# Substitutions at an antibody interface with a winged helix-turn-helix regulator

## The target and its site

The target is a bacterial winged helix-turn-helix transcriptional regulator, a member of a broad family of DNA-binding proteins that control gene expression. The sequence may represent one domain of the full protein. The binder is an antibody Fv, made of one heavy-chain and one light-chain variable domain. Residues are numbered sequentially along each chain, not by an antibody scheme.

Target sequence: MTNESPECQDIHAHGGNIRTIEGVSDATLEKAARIFRALGDPARLRILTVLSQGEACVSELATKDQLSTVSQRLRVLHSEDIVRRKRNGKHIIYSLADRHVVEMILNALDHAGETPPAE

Starting design: VH: DVKLQESGGGSVKLGGSLKLSCVVSGFTFSDYSMSWVRQTPEKRLELVAVINDDGSDIYYPDNVKGRFTISRDNAENTLYLQMSSLKSEDTALYYCARNGILGTYLDYWGQGTSVTVSS VL: DIQLTQSPASLAVSLGQRATISCRASQSYGEFSDLNFHWYQHKPGQPPKLLIKYLSTLQSGVPARFSGSGSGTDFTLNIHPVEEEDTATYYCQHSYFMRLTFGGGTKLEIK

Predicted starting complex, target first:
Amino acid sequence: MTNESPECQDIHAHGGNIRTIEGVSDATLEKAARIFRALGDPARLRILTVLSQGEACVSELATKDQLSTVSQRLRVLHSEDIVRRKRNGKHIIYSLADRHVVEMILNALDHAGETPPAE
Amino acid sequence: DVKLQESGGGSVKLGGSLKLSCVVSGFTFSDYSMSWVRQTPEKRLELVAVINDDGSDIYYPDNVKGRFTISRDNAENTLYLQMSSLKSEDTALYYCARNGILGTYLDYWGQGTSVTVSS
Amino acid sequence: DIQLTQSPASLAVSLGQRATISCRASQSYGEFSDLNFHWYQHKPGQPPKLLIKYLSTLQSGVPARFSGSGSGTDFTLNIHPVEEEDTATYYCQHSYFMRLTFGGGTKLEIK
Repeated sequence: MTNESPECQDIHAHGGNIRTIEGVSDATLEKAARIFRALGDPARLRILTVLSQGEACVSELATKDQLSTVSQRLRVLHSEDIVRRKRNGKHIIYSLADRHVVEMILNALDHAGETPPAE
Repeated sequence: DVKLQESGGGSVKLGGSLKLSCVVSGFTFSDYSMSWVRQTPEKRLELVAVINDDGSDIYYPDNVKGRFTISRDNAENTLYLQMSSLKSEDTALYYCARNGILGTYLDYWGQGTSVTVSS
Repeated sequence: DIQLTQSPASLAVSLGQRATISCRASQSYGEFSDLNFHWYQHKPGQPPKLLIKYLSTLQSGVPARFSGSGSGTDFTLNIHPVEEEDTATYYCQHSYFMRLTFGGGTKLEIK
């Protein structure tokens, strides 16, 4: 990799104002990073695309994979509060935990599927 | 530019068969689910069939299930609809459409090909 | 399966005014299911065109005078200000996995 041009390092050339990021706590940043790590796996994203359209039990999510493998992926997502679960009779039903997570997943996948502009 | 072009429509007798084709260009066909949607003479839009990117998942509404077969040839960038046991209620303008990456909406549609079923 | 009822079946709106089109769902599929609603414009002689996806997100190239909203079972497409090229039939659509359901359509005319 080659180096890019030097970045601006003259604070005084910007009117003496320094942009601050002090409004976001380290704890908040760490939690956000954990969310992105939980979402950063294609197999887990596949489960989330199904759940983005409605709740499902493990067997409905495990059409092409073993139940134990799908259950493990759900456990990871549940541990980071990406999904939640409830009992409905003798089945455990999973759903996405909140609207912000749903919208983030939808936006990321739509963006990833966009056709690059023609030149 | 994304283009979808249907063909194969026409007039057919009750109980007859007809095969529709849709040739696509301007995108990587093998990355997308595809749908057939028809517009009835009453101007209702009705889903006819959906097929995923590699053809491993297919959905038919009950009113065409067992009579219609959706298929795709990714090497030829062509979507098909084989229609059999045609009924008067199958008279419609048939559209080929591309599903968004999550399969939830239809972002590009063809001009449609007309099918008329007569006694 | 879900049924979508659009109202009115047709409307005529003066140039520059607001058009409001309603879509009512027969049931809700639970929390966040409002994001499974989409809108299309269908002009005579042209293929249908996606306008709004996921309740309120404008498809690329769609003017900001189109907007979508709703919750529960009641959804709305708004066009403000209405322009001559907006003469078309508008359809709402719901998605549930591979099941795509359309409303009956609303014909908009500019008077």

The site was mostly helical. One helical stretch contributed Thr49, Val50, Ser52 and Gln53, and another ran from Arg99 through Val102, Glu103, Leu106, Asn107, Leu109 and Asp110 to Gly113. Arg84 and Leu96 lay in strands, and Asp98 in a loop. The surface was therefore mixed, with greasy side chains set among charges of both signs.

In the starting design, heavy-chain Leu102 lay against Thr49, Leu106 and Leu109 of the target, while light-chain Phe97 covered Val50 and Gln53. Light-chain Glu31 and Asp34 formed salt bridges with target Arg84 and Arg99, and light-chain Lys53 formed one with target Asp110.

All structures and outcomes here are computed, not measured: a model predicted each complex, and each effect was read from how its interface scored against that of the best design so far.

## Heavy-chain Thr104→Phe + light-chain Thr57→Lys

The design carrying heavy-chain Thr104→Phe + light-chain Thr57→Lys ranked better than the starting design, and both substitutions were carried forward. In the third heavy-chain loop, Thr104 had only grazed target Gln53, whereas Phe104 lay firmly against it. Light-chain Thr57, in the second loop, had made no steady contact; Lys57 hydrogen-bonded to target Asn107. Light-chain Asn36 also gained a hydrogen bond to Gln53. The larger surface of phenylalanine probably helped, but the two substitutions were not separated.

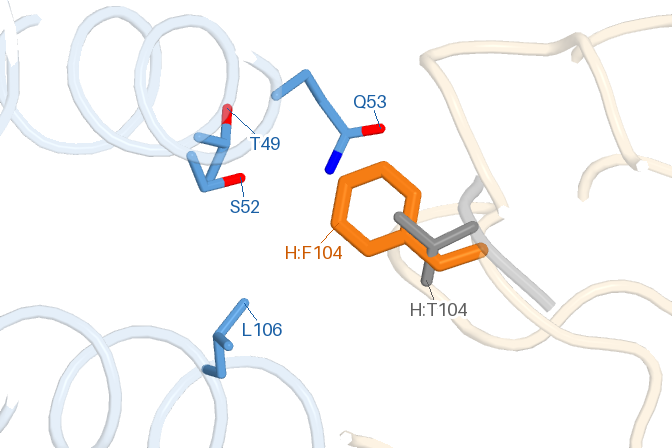
Heavy-chain Thr104→Phe, with the old side chain in gray, the new one in orange, and target residues Thr49, Ser52, Gln53 and Leu106 in blue. These views use one predicted model apiece and draw its polar contacts as dashes; the text goes by what most predictions agree on, which may be fewer bonds.

## Light-chain Leu35→Lys + light-chain Leu55→Glu

With light-chain Leu35→Lys + Leu55→Glu, the design ranked worse, and neither substitution was kept. Leu35, in the first light-chain loop, had lain against target Arg99, Val102, Glu103 and Leu106. Lys35 formed a salt bridge with Glu103 and still touched Leu106, but it also placed a positive charge near Arg99. That repulsion may have offset the new salt bridge. Leu55 had only brushed Arg99, and Glu55 made no steady contact.

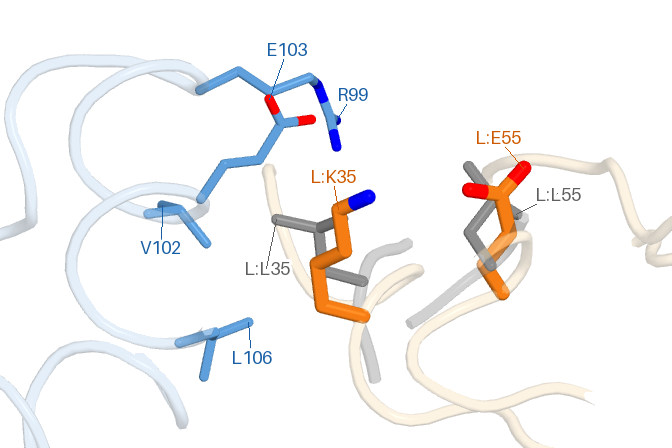
Light-chain Leu35→Lys and Leu55→Glu, shown with target residues Arg99, Val102, Glu103 and Leu106.

## Heavy-chain Leu102→Ile + light-chain Leu35→Lys

Predicted affinity decreased sharply when heavy-chain Leu102→Ile was combined with light-chain Leu35→Lys, so the best design so far stood. Leu102 had rested on target Thr49, Leu106 and Leu109, and Leu35 on the neighboring stretch from Arg99 to Leu106. The model placed neither new side chain reliably, so the contacts do not explain the size of the loss. One plausible contribution is the exchange of a greasy side chain for a charged one at position 35.

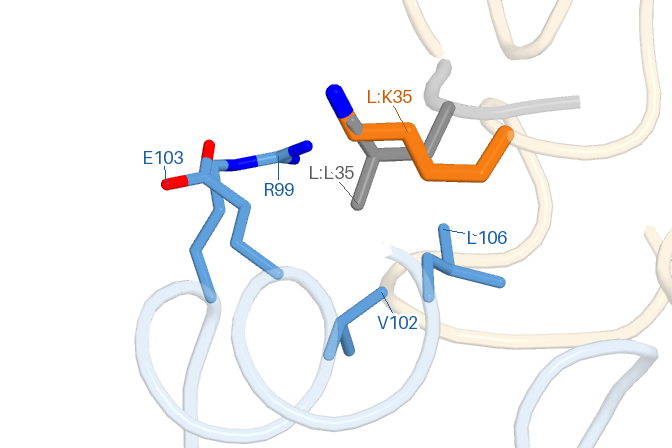
Light-chain Leu35→Lys, shown with target residues Arg99, Val102, Glu103 and Leu106.

## Heavy-chain Leu102→Ile + heavy-chain Phe104→Asn + light-chain Met98→Leu

This design, with heavy-chain Leu102→Ile + Phe104→Asn and light-chain Met98→Leu, ranked worse and was set aside. Before the change, Leu102 covered Thr49, Leu106 and Leu109 of the target, Phe104 lay on Gln53, and Met98 had no steady contact. None of the replacements was modelled with confidence. Asparagine is smaller and more polar than phenylalanine, which may have weakened the cover over Gln53, though the design cannot show which substitution mattered.

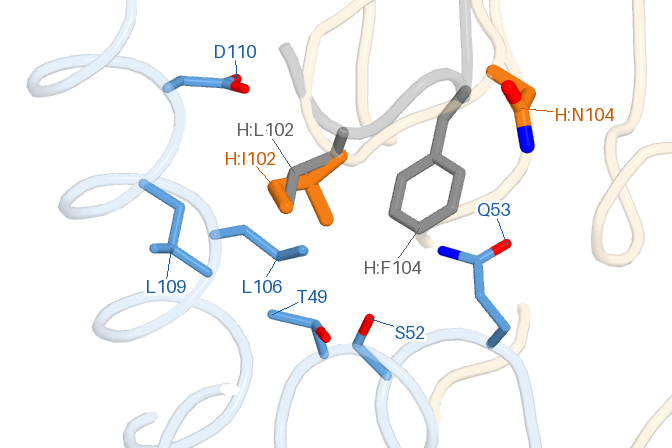
Heavy-chain Leu102→Ile and Phe104→Asn, shown with target residues Thr49, Ser52, Gln53, Leu106, Leu109 and Asp110.

## Heavy-chain Ile101→Leu + heavy-chain Leu102→Phe

Replacing two neighbors in the third heavy-chain loop, Ile101→Leu + Leu102→Phe, gave a design that ranked far worse; both original residues were retained. Ile101 had sat against target Gly113, and Leu102 against Thr49, Leu106 and Leu109. Both new side chains are greasy, so a loss of hydrophobic character cannot be the reason. The bulk of phenylalanine may have fitted poorly, but neither position was modelled reliably enough to tell.

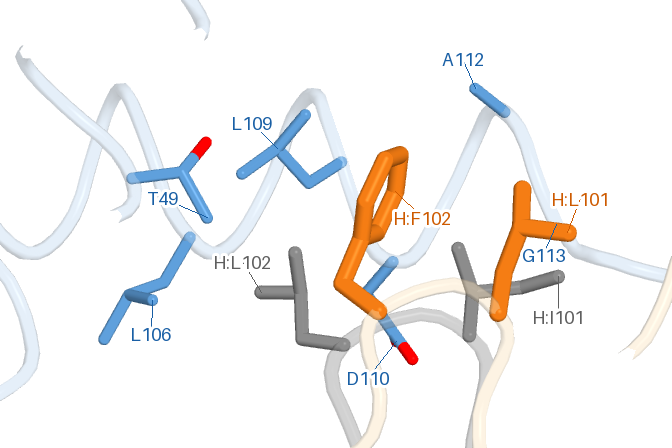
Heavy-chain Ile101→Leu and Leu102→Phe, shown with target residues Thr49, Leu106, Leu109, Asp110, Ala112 and Gly113.

## Heavy-chain Asp57→Asn + light-chain Asn36→Phe

Heavy-chain Asp57→Asn + light-chain Asn36→Phe produced a design that ranked better and became the best design so far, with both substitutions retained. Asn36, in the first light-chain loop, had hydrogen-bonded to target Gln53. Phe36 gave that up and lay instead against Ser52 and Leu106. The gain is consistent with added aromatic surface beside a leucine. Heavy-chain residue 57 had no steady contact before or after, so any effect it had is not visible at the interface.

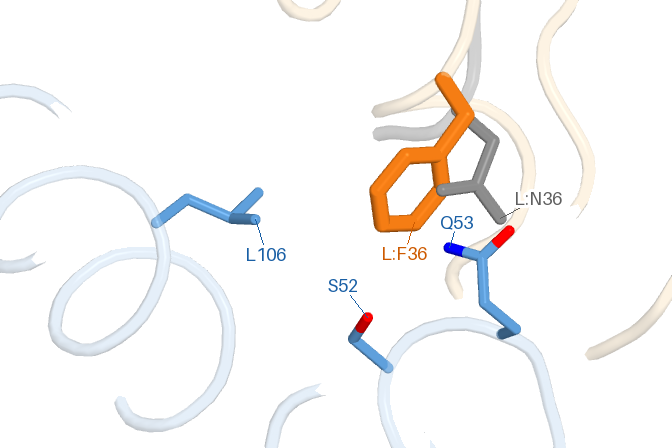
Light-chain Asn36→Phe, shown with target residues Ser52, Gln53 and Leu106.

## Heavy-chain Ile101→Lys + heavy-chain Phe104→Glu + light-chain Tyr96→Ser

The combination of heavy-chain Ile101→Lys + Phe104→Glu and light-chain Tyr96→Ser ranked far worse and was dropped. Lys101 still lay against target Gly113, as Ile101 had. Glu104, however, lost the contact that Phe104 made with Gln53, and Ser96 only skimmed the same glutamine where Tyr96 had covered it. Light-chain Phe97 also came away from Val50. The likeliest reason is the loss of two aromatic side chains around Gln53.

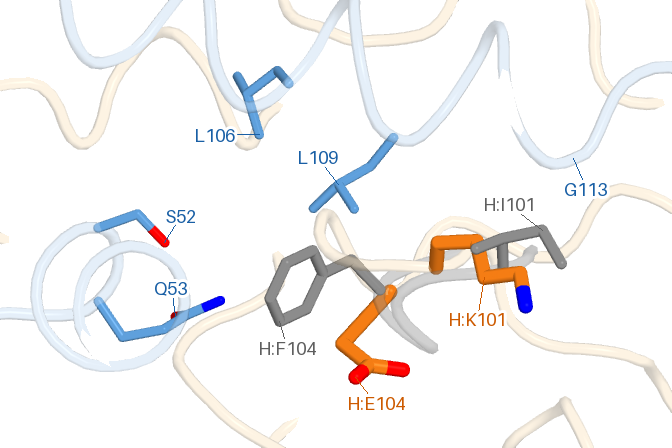
Heavy-chain Ile101→Lys and Phe104→Glu, shown with target residues Ser52, Gln53, Leu106, Leu109 and Gly113.

## Heavy-chain Gly26→Ile + heavy-chain Ile101→Thr + heavy-chain Asp107→Gly

Predicted affinity increased with heavy-chain Gly26→Ile + Ile101→Thr + Asp107→Gly, and all three substitutions were carried forward. Thr101 kept the contact with target Gly113, added one with Leu109, and its side chain hydrogen-bonded to the backbone of Leu109. A small side chain that is both polar and partly greasy plausibly suits this spot. Leu102 meanwhile lost its contact with Leu106. Residues 26 and 107 touched nothing steadily before or after, so their share remains unknown.

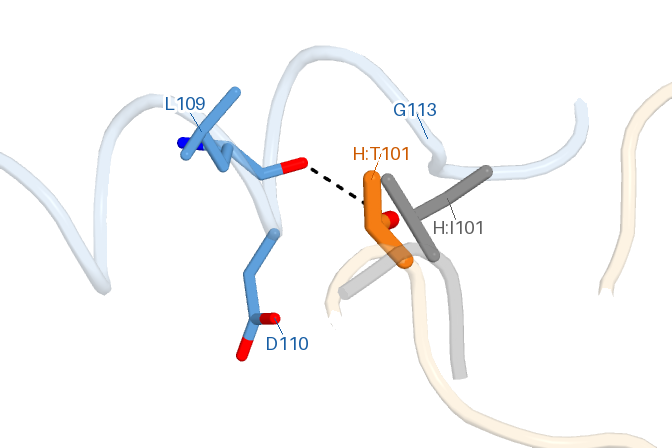
Heavy-chain Ile101→Thr, shown with target residues Leu109, Asp110 and Gly113.

## Light-chain Tyr54→Phe + light-chain Phe97→Leu

Light-chain Tyr54→Phe + Phe97→Leu ranked worse, and both residues reverted. Phe54 kept the contacts of Tyr54 with target Leu106 and Asp110. Leu97 held the hydrogen bond from its backbone to Gln53 and still touched that residue, but no longer reached Val50. The smaller side chain at 97 may account for the decline, even though light-chain Lys57 gained a salt bridge with Asp110.

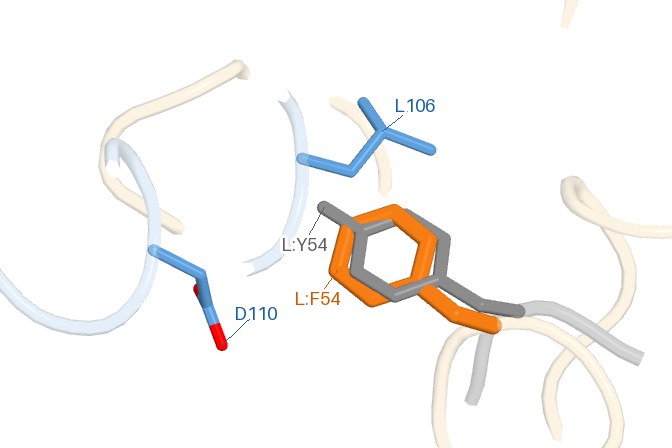
Light-chain Tyr54→Phe, shown with target residues Leu106 and Asp110.

## Heavy-chain Tyr32→His + heavy-chain Phe104→Leu + light-chain Tyr54→Arg

The design with heavy-chain Tyr32→His + Phe104→Leu and light-chain Tyr54→Arg ranked worse, leaving the best design so far in place. Arg54 still touched target Leu106 and added a hydrogen bond to Asn107 and a salt bridge with Asp110. Elsewhere, His32 lost the hydrogen bond that the Tyr32 side chain made to the backbone of Gly113, and Leu104 merely grazed Gln53 and Leu106. Lys57 and Tyr96 of the light chain also lost their contacts with Asn107 and Gln53. The new polar contacts apparently did not repay these losses.

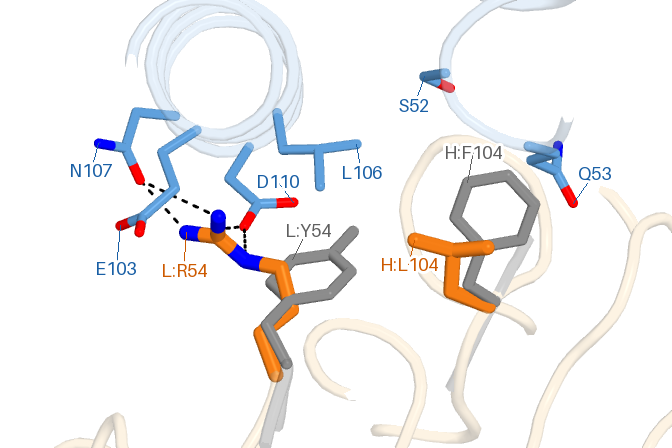
Heavy-chain Phe104→Leu and light-chain Tyr54→Arg, shown with target residues Ser52, Gln53, Glu103, Leu106, Asn107 and Asp110.

## Light-chain Lys53→Asn + light-chain Tyr96→Asn

When light-chain Lys53→Asn was joined with Tyr96→Asn, predicted affinity decreased greatly, and neither was kept. Lys53, a framework residue, had formed a salt bridge with target Asp110, which Asn53 scarcely touched. Asn96 likewise had only slight contact with Gln53. Asparagine has no charge to pair with the aspartate and no aromatic ring to cover the glutamine, so both substitutions may have contributed.

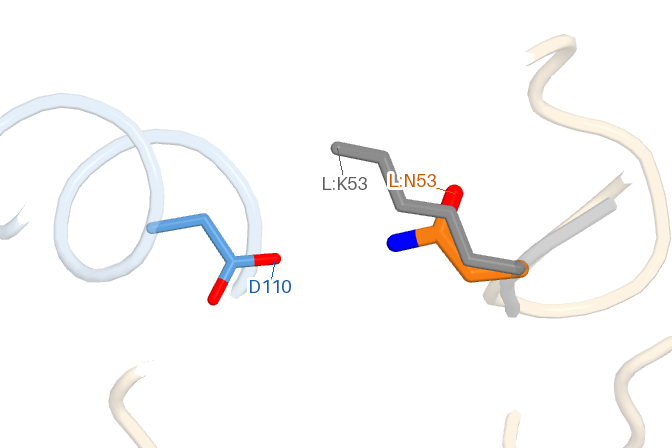
Light-chain Lys53→Asn, shown with target residue Asp110.

## Heavy-chain Leu102→Arg + light-chain Tyr96→Leu

Heavy-chain Leu102→Arg + light-chain Tyr96→Leu ranked far worse and was not adopted. Arg102 stayed against target Thr49 and Leu109, and Leu96 stayed against Gln53, so the direct contacts looked much the same. Nearby, heavy-chain Thr101 lost its contact with Leu109, and Tyr105 no longer lay against Asp110. A charge set beside a leucine is one possible cost, but the contacts leave much of the loss unexplained.

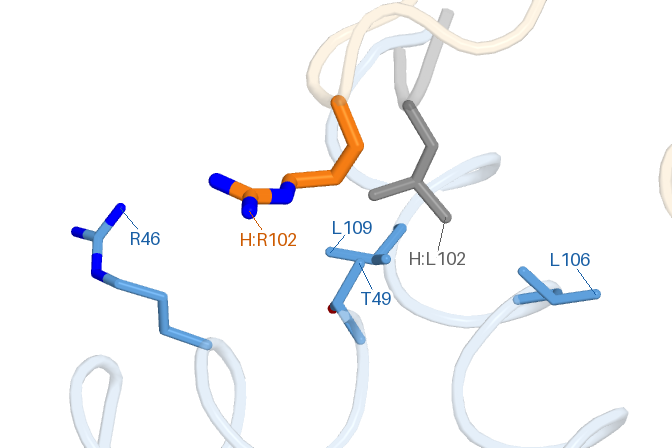
Heavy-chain Leu102→Arg, shown with target residues Arg46, Thr49, Leu106 and Leu109.

## Light-chain Glu31→Ser + light-chain Tyr96→Gln

Light-chain Glu31→Ser + Tyr96→Gln also ranked far worse, and the best design so far was unchanged. Glu31 had formed a salt bridge with target Arg84; Ser31 made no steady contact. Gln96 only brushed Gln53, where Tyr96 had lain against it. The loss of a charge pair and of an aromatic contact together offer a reasonable explanation, without showing which weighed more.

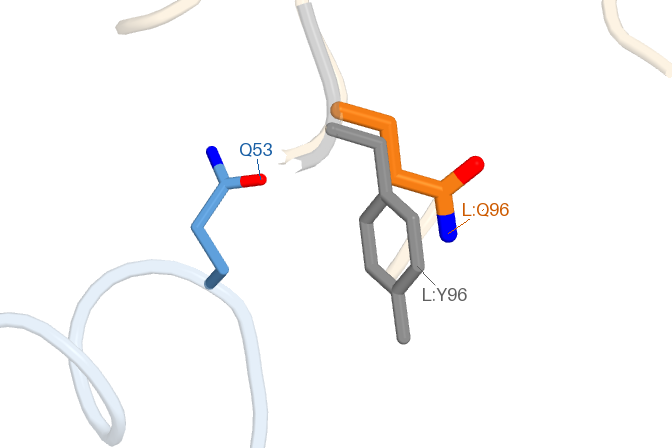
Light-chain Tyr96→Gln, shown with target residue Gln53.

## Light-chain Asp34→Ser + light-chain Phe97→Val

Light-chain Asp34→Ser + Phe97→Val ranked worse and was rejected. Ser34 barely met target Arg99, with which Asp34 had formed a salt bridge. Val97 preserved the backbone hydrogen bond to Gln53 but lost the side-chain contacts of Phe97 with Val50 and Gln53. A missing negative charge and a smaller greasy side chain both fit the decline.

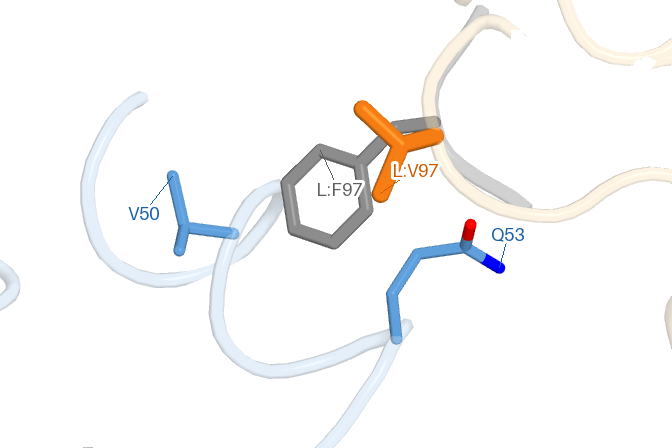
Light-chain Phe97→Val, shown with target residues Val50 and Gln53.

## The best design overall

The best design overall was the one that introduced heavy-chain Gly26→Ile + Ile101→Thr + Asp107→Gly, which also carried heavy-chain Thr104→Phe and Asp57→Asn and light-chain Thr57→Lys and Asn36→Phe. It ranked far better than the starting design, and its interface was modelled with moderate confidence.

Final design: VH: DVKLQESGGGSVKLGGSLKLSCVVSIFTFSDYSMSWVRQTPEKRLELVAVINDDGSNIYYPDNVKGRFTISRDNAENTLYLQMSSLKSEDTALYYCARNGTLGFYLGYWGQGTSVTVSS VL: DIQLTQSPASLAVSLGQRATISCRASQSYGEFSDLFFHWYQHKPGQPPKLLIKYLSKLQSGVPARFSGSGSGTDFTLNIHPVEEEDTATYYCQHSYFMRLTFGGGTKLEIK

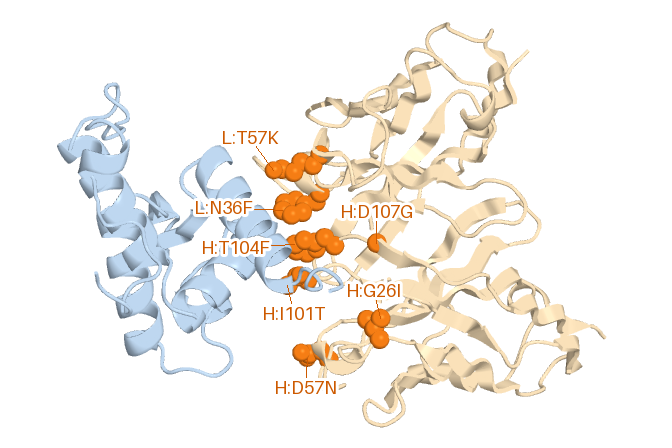
The whole complex, with the target in pale blue, the binder in pale orange, and the side chains that differ from the starting design as orange spheres.

## What this target wants from a binder

The predictions favor aromatic cover over target Gln53 and Val50. Heavy-chain Phe104 and light-chain Tyr96 and Phe97 supplied it, and every replacement tried at these positions came in a design that ranked lower. Light-chain Phe36 extended the greasy contact to Leu106.

Around the rim, charges should be matched: light-chain Glu31 and Asp34 to the target's Arg84 and Arg99, and Lys53 to Asp110. Light-chain Leu35 is best left greasy, since both designs with lysine there fell behind.

Heavy-chain Leu102 appears demanding, as isoleucine, phenylalanine and arginine all appeared in lower-ranked designs. At position 101, threonine came with a gain, while leucine and lysine came with large losses. Heavy-chain Tyr32 and light-chain Tyr54 also seem worth keeping, on thinner evidence.

What to avoid, then, is trimming the aromatic side chains, removing a paired charge, or adding polar contacts at the expense of established ones. Because every design combined substitutions, these lessons describe positions that travelled with gains or losses, not proven individual effects.